Antibody Fv design against a Rhodobacterales Mrr-like domain protein

The starting design is an antibody Fv modelled on a largely helical surface of a restriction system protein from Rhodobacterales that contains an Mrr-like N-terminal domain. All structures and binding effects are computed, and none has been measured.

Target sequence: MIYREDQIRIEALIELSNSKSGTLTTTQLIELLEDRLAPNGKDAKIVDGRSDTYFSQKVRNLVSHRDQGLGLANQGLAIYNSEDESWTITEKGRNSIST

Starting design: VH: QVQLQQSGPGLVKPSGTLSLTCAVSGASIFDTDDWSWVRQSPGRGLEWIGGIYDGEVTIYSPSLKSRVTMSVDQPKNQFSLHLTSVTAADTAVYYCARNSVLGDYWGQGTLVTVSS VL: DIQLTQSPSSLSVSVGDRVTITCRASQAITYYLAWYQQKPGKAPKLLLYAVSILQSGVPSRFSGSGSGTDFTLTISSLQPEDFATYYCQHSGDVIFFGGGTKVEIK

Here is the predicted structure of the unmutated complex.
Amino acid sequence: MIYREDQIRIEALIELSNSKSGTLTTTQLIELLEDRLAPNGKDAKIVDGRSDTYFSQKVRNLVSHRDQGLGLANQGLAIYNSEDESWTITEKGRNSIST
Amino acid sequence: QVQLQQSGPGLVKPSGTLSLTCAVSGASIFDTDDWSWVRQSPGRGLEWIGGIYDGEVTIYSPSLKSRVTMSVDQPKNQFSLHLTSVTAADTAVYYCARNSVLGDYWGQGTLVTVSS
Amino acid sequence: DIQLTQSPSSLSVSVGDRVTITCRASQAITYYLAWYQQKPGKAPKLLLYAVSILQSGVPSRFSGSGSGTDFTLTISSLQPEDFATYYCQHSGDVIFFGGGTKVEIK
Repeated sequence: MIYREDQIRIEALIELSNSKSGTLTTTQLIELLEDRLAPNGKDAKIVDGRSDTYFSQKVRNLVSHRDQGLGLANQGLAIYNSEDESWTITEKGRNSIST
Repeated sequence: QVQLQQSGPGLVKPSGTLSLTCAVSGASIFDTDDWSWVRQSPGRGLEWIGGIYDGEVTIYSPSLKSRVTMSVDQPKNQFSLHLTSVTAADTAVYYCARNSVLGDYWGQGTLVTVSS
Repeated sequence: DIQLTQSPSSLSVSVGDRVTITCRASQAITYYLAWYQQKPGKAPKLLLYAVSILQSGVPSRFSGSGSGTDFTLTISSLQPEDFATYYCQHSGDVIFFGGGTKVEIK
């Protein structure tokens, strides 16, 4: 399966909610998502001229797209700290994925 | 800032080919973003036509895939829709979009009428 | 192969009513299910995604629930601006829309 950014955004929010602290670095988030979602095919290939896979690059795209459209920060679901490259889920984010 | 500008004829003859182009500025279509075409007719509501994922992967709606192709023009940073063998049932407003229909960025919409 | 059947196809309701719209999938689907609102002459507006996540700026009177084959959009107390057509959407390998539910003033 090829994961789209909108799907990866939902899965990232789930990982943040499941984490003990509610905070994950982008690298930790990538590792958890790769472990749970087990991306394959094109998603597992390295992007030309980069060290990331297509999948991990799309997880990093959540950072660059955070303040527009459905971006996690724009929606008030999580806050990105650029100094330590981490995401922290908000109370709104936790509540949005609870039943 | 990302902007999507649609172009293409608004009138197509029956049995002809509907062709639309979406020009993207503020982002490259060969990034790991998703690009798509969606249409809407008064009688049938919303219908996803197909998508380009990761700059090259194309997936089409099962109901249209025998008549639809999408293509990328990398030098122009554009992607296009081609729908063959059109009938009056293909009359609709056509949209290009980033991130499918999840409300990120949309083209302005093009009414395409299939008529003699 | 997946079809989404919305019911009812239309409703006549009054301001203040509780509105429930259902979306039934032809087979079990994942939680990549969204709800859209559309008014005449406008592009669709996303209300909820992942079954129950409200888009920013969407009033809390909108809620979503469901799993498997049965999903529901609820408007707890209808407001005048809520008269519109509502669509469910599943985003798997391909994207499917429901046929729509038109909510009209009584």

Binder residues are marked HC (heavy chain) or LC (light chain), and unmarked residues belong to the target. Numbering is sequential along each chain.

LC Tyr31 and LC Tyr32 lie against target Ile10 and hydrogen-bond to Glu11. LC CDR2 reaches Gln75, Ser96 and Ile97, while LC CDR3 bonds to Arg4 and Gln7. HC Leu102 rests against Asp6 and Leu70. Acidic HC residues form salt bridges with Lys42 and Lys58, but the chain also brings negative charge close to Glu5, Asp6 and Asp43. Each variant is compared with the parent sequence, the best design up to that point.

The first variant changes HC Ser100 to Asn and LC Ile95 to Phe, at two CDR3 positions that only graze Arg4. Predicted affinity falls, and the pair is dropped. The asparagine meets Asp6 and the phenylalanine leans on Arg4, but LC Tyr49 leaves Ile10 and LC Ser56 loses its backbone bond to Gln75. One or both larger side chains may lever the light chain away from these sites.

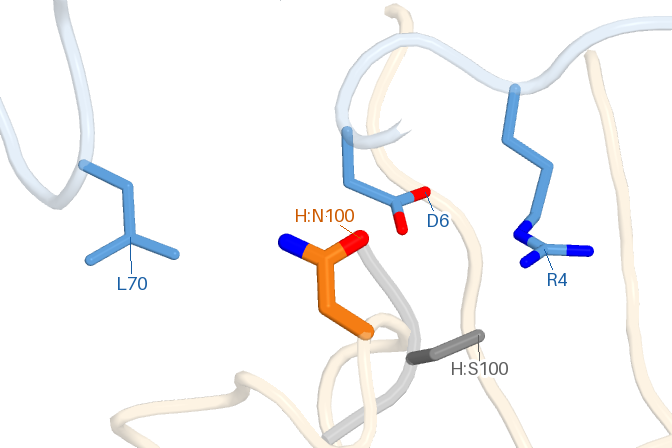
HC Ser100 to Asn near Arg4, Asp6 and Leu70, with the old side chain gray, the new one orange and target residues blue. Dashes in these pictures mark polar contacts in a single prediction; the text goes by what most predictions agree on, which may be fewer bonds.

LC Tyr32 to Phe removes the hydroxyl from a CDR1 residue that touches Gln7, Ile10 and Glu11 and hydrogen-bonds to the last. Computed binding goes down sharply, so tyrosine stays. The ring still meets Gln7 and Ile10 but loses Glu11, and HC Leu102 comes away from Asp6 and Leu70. The bond from hydroxyl to carboxylate probably helps position the whole Fv.

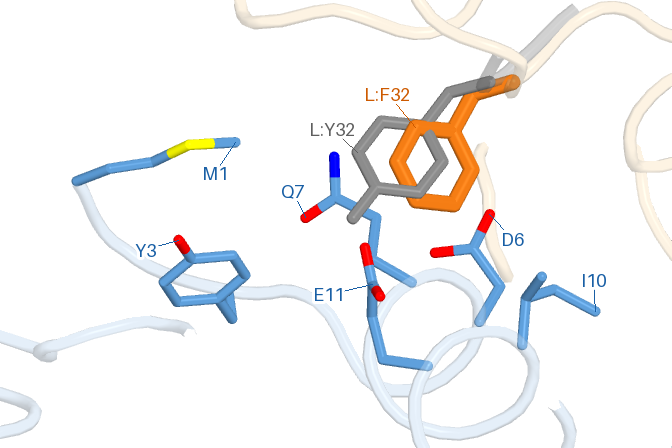
LC Tyr32 to Phe, with target Gln7, Ile10 and Glu11.

In CDR3, LC Gly92 to Asp alters a residue whose backbone bonds to Arg4. Predicted affinity is about the same, and glycine is retained. The backbone bond survives, the new aspartate and LC Asp93 touch Met1, and LC Asp93 bonds to the Ile2 backbone. LC Ser91 loses its bond to Arg4, which may cancel these gains.

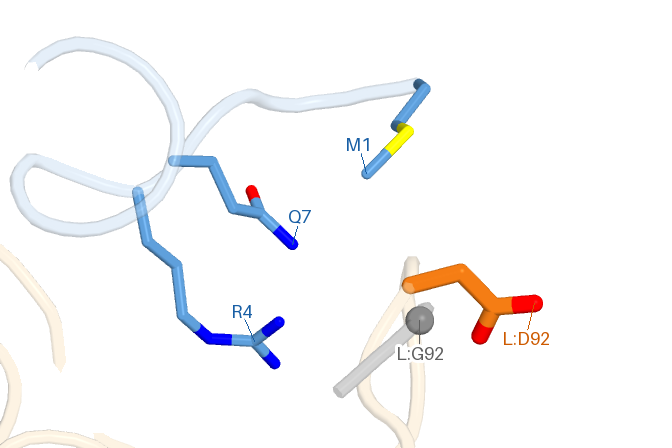
LC Gly92 to Asp, with target Met1, Arg4 and Gln7.

LC Leu54 to His replaces a CDR2 residue in marginal contact with Gln75. Computed binding holds level, and the parent sequence stands. Histidine makes equally little contact, suggesting that this side chain lies at the edge of the interface.

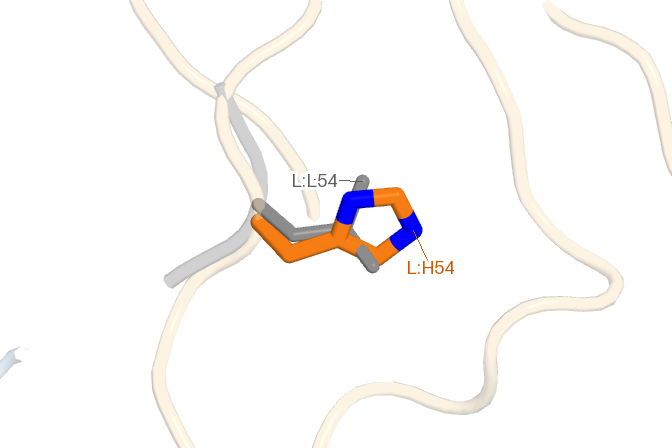
LC Leu54 to His, with no target residue near enough to draw.

The neighbouring mutation, LC Ile53 to Gln, makes a polar residue of one that lies against Ser96 and Ile97. It is predicted to weaken binding greatly and is discarded. Glutamine keeps only Ser96. The heavy chain gains hydrogen bonds to Asn61 and Tyr54, but HC Leu102 loses Asp6 and Leu70, and LC Tyr49 loses Ile10. A branched, nonpolar side chain seems to help seat this edge of the Fv.

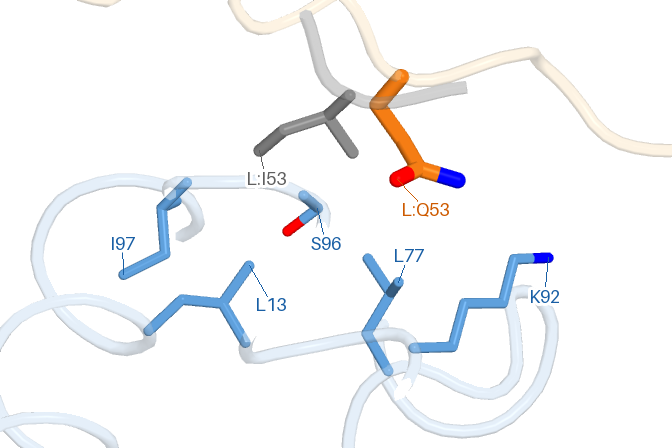
LC Ile53 to Gln, with target Leu13, Leu77, Ser96 and Ile97.

The next variant combines LC Tyr49 to Phe, LC Ile53 to Leu, LC Gly92 to Leu and LC Ile95 to His. The framework tyrosine touches Ile10, LC Ile53 touches Ser96 and Ile97, and the other two sit by Arg4. Predicted affinity falls, and none is kept. In a shifted pose, the phenylalanine meets Leu70 and LC Leu53 trades Ile97 for Leu77, while the CDR3 positions meet Arg4 as before. HC CDR2 gains contacts with Lys42 and Ile2, but HC Leu102 again loses its partners. No single mutation can be blamed.

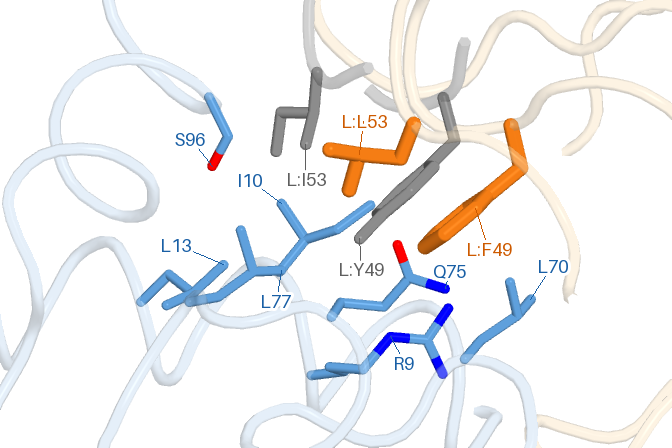
LC Tyr49 to Phe and LC Ile53 to Leu, with target Ile10, Leu70, Leu77 and Ser96.

LC Tyr32 to Ile with LC Ile53 to Ser changes both the ring bonded to Glu11 and the side chain on Ser96 and Ile97. Computed binding goes down steeply, and the variant is set aside. The Fv can no longer be placed reliably, so its contacts are unknown. Losing polar and nonpolar anchors together is a plausible cause, given the single mutations at these positions.

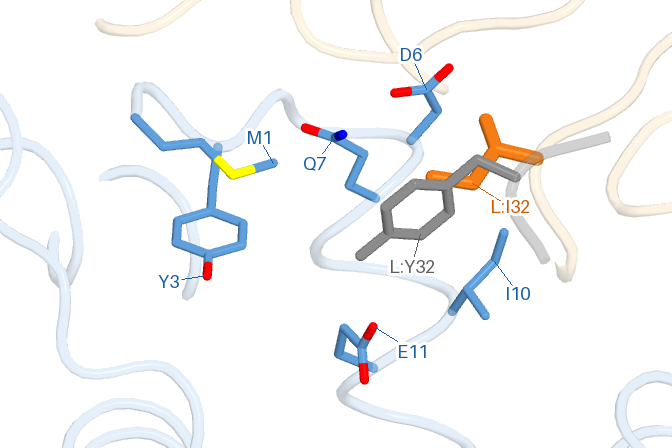
LC Tyr32 to Ile, with target Gln7, Ile10 and Glu11.

LC Ala50 to Leu enlarges a CDR2 side chain resting on Ile10. Predicted affinity hardly moves, and alanine remains. Leucine also touches Ile10, but the Fv shifts: HC Asp33 moves from beside Glu5 into a salt bridge with Arg9, while HC Glu56 loses its bridge to Lys42. The bulk appears to be absorbed by exchanging contacts of similar worth.

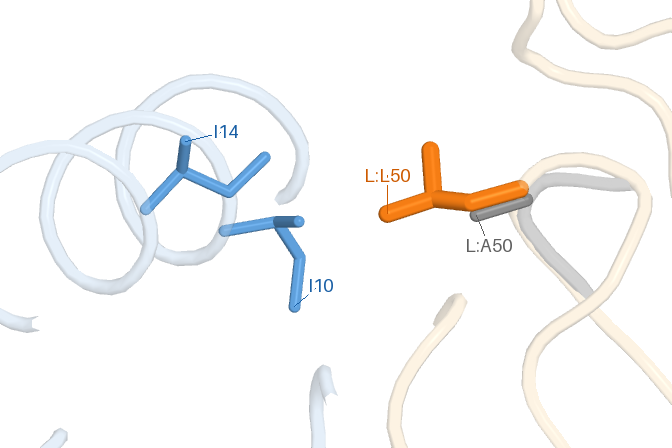
LC Ala50 to Leu near target Ile10 and Ile14, with the old binder overlaid on the new pose.

LC Gly92 to Thr returns to the position whose backbone bonds to Arg4. It is predicted to strengthen binding and enters the parent sequence. The backbone now bonds to Gln7 as well, and LC Asp93 touches Met1. Threonine branches close to the backbone and may steady the loop in a suitable shape, since neither aspartate nor leucine made the Gln7 bond.

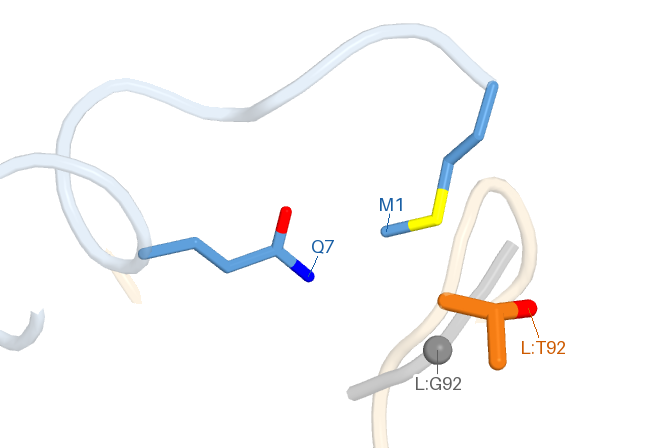
LC Gly92 to Thr, with target Met1 and Gln7.

HC Asp31 to Asn and LC Tyr32 to His alter both CDR1 loops, where the aspartate skims His65 and the tyrosine engages Gln7, Ile10 and Glu11. Predicted affinity falls a long way, and both are rejected. The asparagine has no stable partner, and histidine keeps those tyrosine contacts, including the hydrogen bond, so the direct contacts explain little. The cost may lie with neighbouring LC Tyr31, which leaves Glu11 for Ile97, though the two mutations cannot be separated.

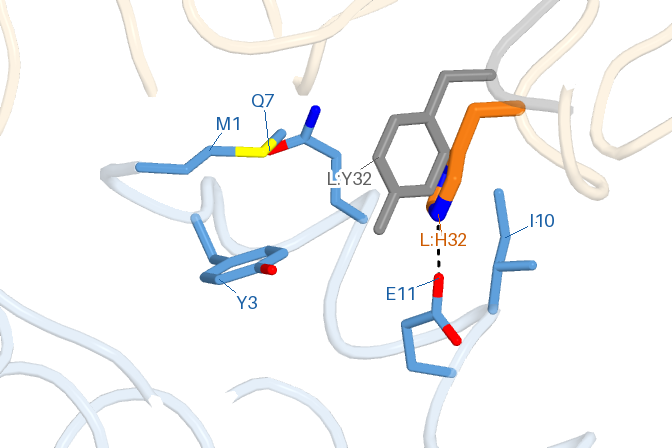
LC Tyr32 to His, with target Gln7, Ile10 and Glu11.

HC Glu56 to Asp and LC Gln55 to Ala shorten two CDR2 side chains, the first salt-bridged to Lys42 and the second lying against Leu70. Computed binding goes up, and both are carried forward. Aspartate preserves the bridge, alanine only brushes Leu70 and Gln75, and LC Tyr49 gains a hydrogen bond to Gln75. Alanine may make room for that bond, or the shorter acid may give a steadier bridge.

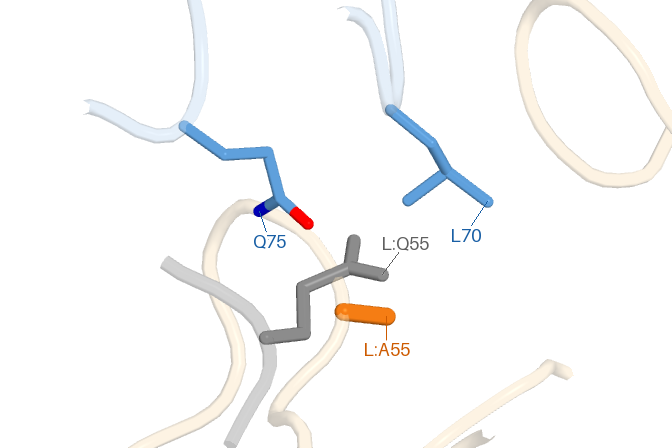
LC Gln55 to Ala, with target Leu70 and Gln75.

HC Val101 to Pro affects a CDR3 residue in faint contact with Arg9 and Leu70. Predicted affinity is essentially unchanged, so valine stays. Proline sits more fully against Leu70, but this contact apparently adds little overall.

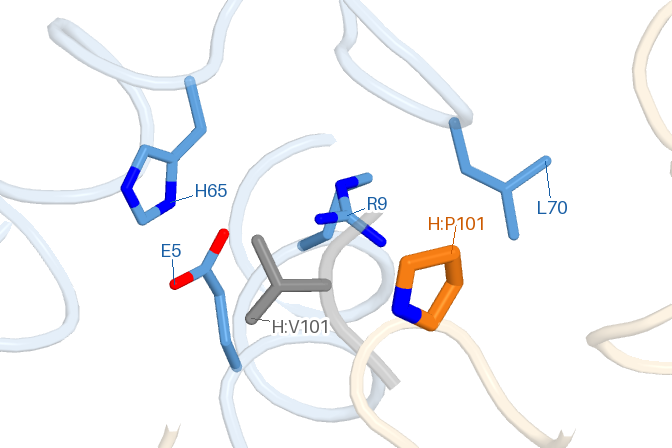
HC Val101 to Pro, with target Glu5, Arg9, His65 and Leu70.

HC Val57 to Ile adds a carbon to a CDR2 side chain touching Ile2 and Lys42. Computed binding stays about level, and the mutation is not adopted. Isoleucine has the same partners, so the site seems to tolerate the extra bulk without using it.

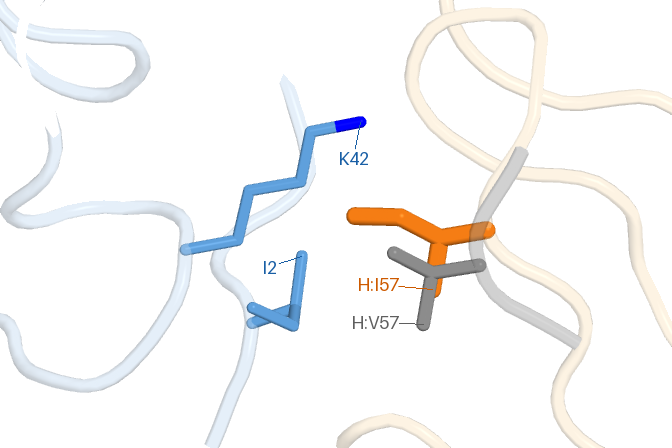
HC Val57 to Ile, with target Ile2 and Lys42.

LC Tyr49 to Met and LC Leu54 to Lys change two residues bonded to Gln75, the leucine through its backbone. The tyrosine also touches Ile10 and Leu70. The pair is predicted to weaken binding and is dropped. Methionine keeps only Ile10, lysine just reaches Ser96, and both bonds disappear, although LC Ser56 gains one to the Gln75 backbone. LC Tyr31 and LC Tyr32 also lose Ile10, and HC Asp34 loses a salt bridge with Arg4. The missing ring and hydroxyl are a likely cause, but the lysine may contribute.

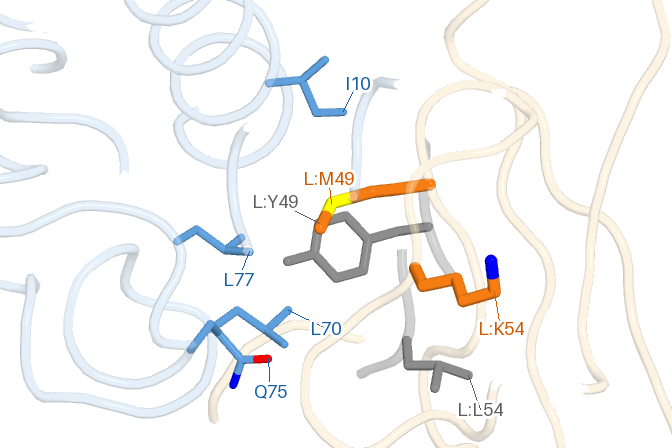
LC Tyr49 to Met and LC Leu54 to Lys, with target Ile10, Leu70 and Gln75.

Another variant joins HC Asp54 to Gln, HC Gly55 to Pro, HC Asn99 to Leu and LC Leu54 to Pro. The CDR2 aspartate touches Lys42 and Tyr54 and bridges to Lys58, but lies near the like charge of Asp43. The adjacent glycine has no stable contact, the CDR3 asparagine grazes Asp6, and the leucine backbone bonds to Gln75. Predicted affinity rises, and all four join the parent sequence. Glutamine gives up the aspartate's contacts and hydrogen-bonds to Asp43, while the other three make little or no contact. HC Leu102 gains His65 and LC Ser56 bonds to Gln75, though HC Thr32 loses Lys58 and Asn61. Relief of charge repulsion and stiffening of the loops by proline are both plausible, but neither is isolated.

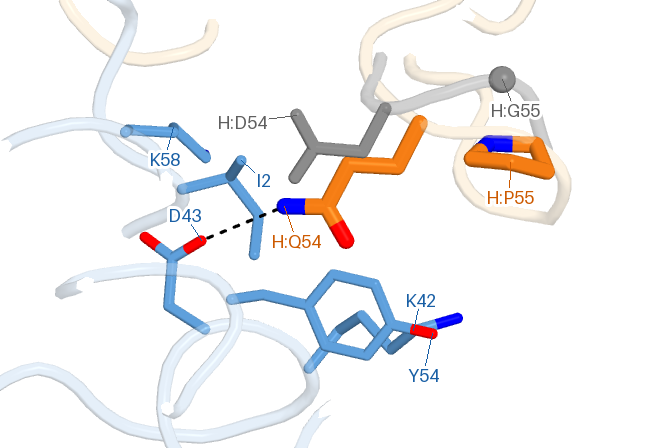
HC Asp54 to Gln and HC Gly55 to Pro, with target Lys42, Asp43, Tyr54 and Lys58.

HC Asp56 to Asn is then combined with LC Ser56 to Arg, LC Asp93 to Tyr and LC Val94 to Leu. In that order, the old residues bridge to Lys42, bond to Gly69 and Gln75, engage Met1 and Arg4, and skim Arg4. Computed binding goes down heavily, and the parent sequence is kept. No dependable pose emerges to show why. Removing two acids near basic target residues and crowding a small serine's site could both contribute.

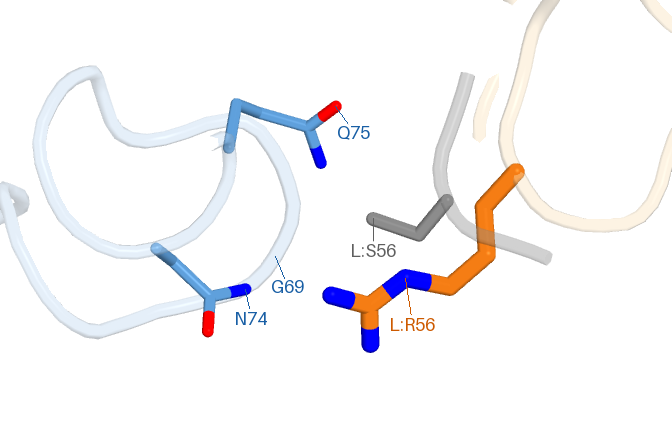
LC Ser56 to Arg, with target Gly69, Asn74 and Gln75.

The best design overall carries HC Asp54 to Gln, HC Gly55 to Pro, HC Glu56 to Asp, HC Asn99 to Leu, LC Leu54 to Pro, LC Gln55 to Ala and LC Gly92 to Thr. Its predicted binding is far stronger than that of the starting design, and its interface is modelled with confidence.

Final design: VH: QVQLQQSGPGLVKPSGTLSLTCAVSGASIFDTDDWSWVRQSPGRGLEWIGGIYQPDVTIYSPSLKSRVTMSVDQPKNQFSLHLTSVTAADTAVYYCARLSVLGDYWGQGTLVTVSS VL: DIQLTQSPSSLSVSVGDRVTITCRASQAITYYLAWYQQKPGKAPKLLLYAVSIPASGVPSRFSGSGSGTDFTLTISSLQPEDFATYYCQHSTDVIFFGGGTKVEIK

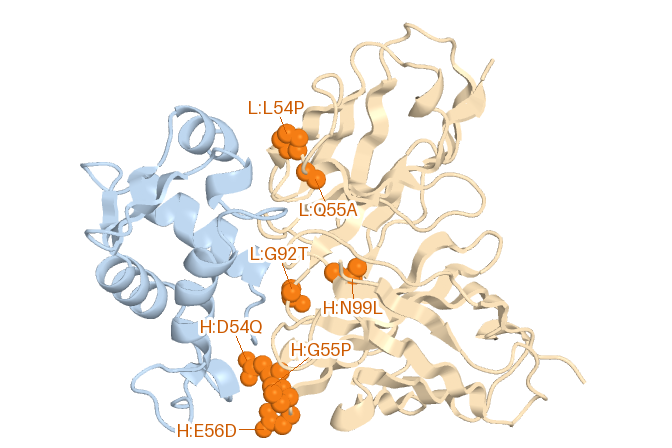
The final complex, with the target pale blue, the binder pale orange and side chains that differ from the start as orange spheres.

The predictions favor a binder that covers the target's nonpolar residues while hydrogen-bonding to their polar neighbours. LC Tyr31 and LC Tyr32 do this at Ile10 and Glu11, and LC Tyr49 at Leu70 and Gln75. Nonpolar LC Ile53 beside Ser96 and HC Leu102 among His65, Gln68 and Leu70 appear to support them, and threonine is the preferred residue tried at LC position 92, facing Arg4 and Gln7. On the less direct evidence of combined mutations, the predictions also favor a short acid at HC position 56 for Lys42, a neutral amide at HC position 54 for Asp43, and small residues at LC positions 55 and 56. They argue most strongly against replacing LC Tyr32 or making LC Ile53 polar, and they show no benefit from extra bulk at LC position 50 or HC position 57.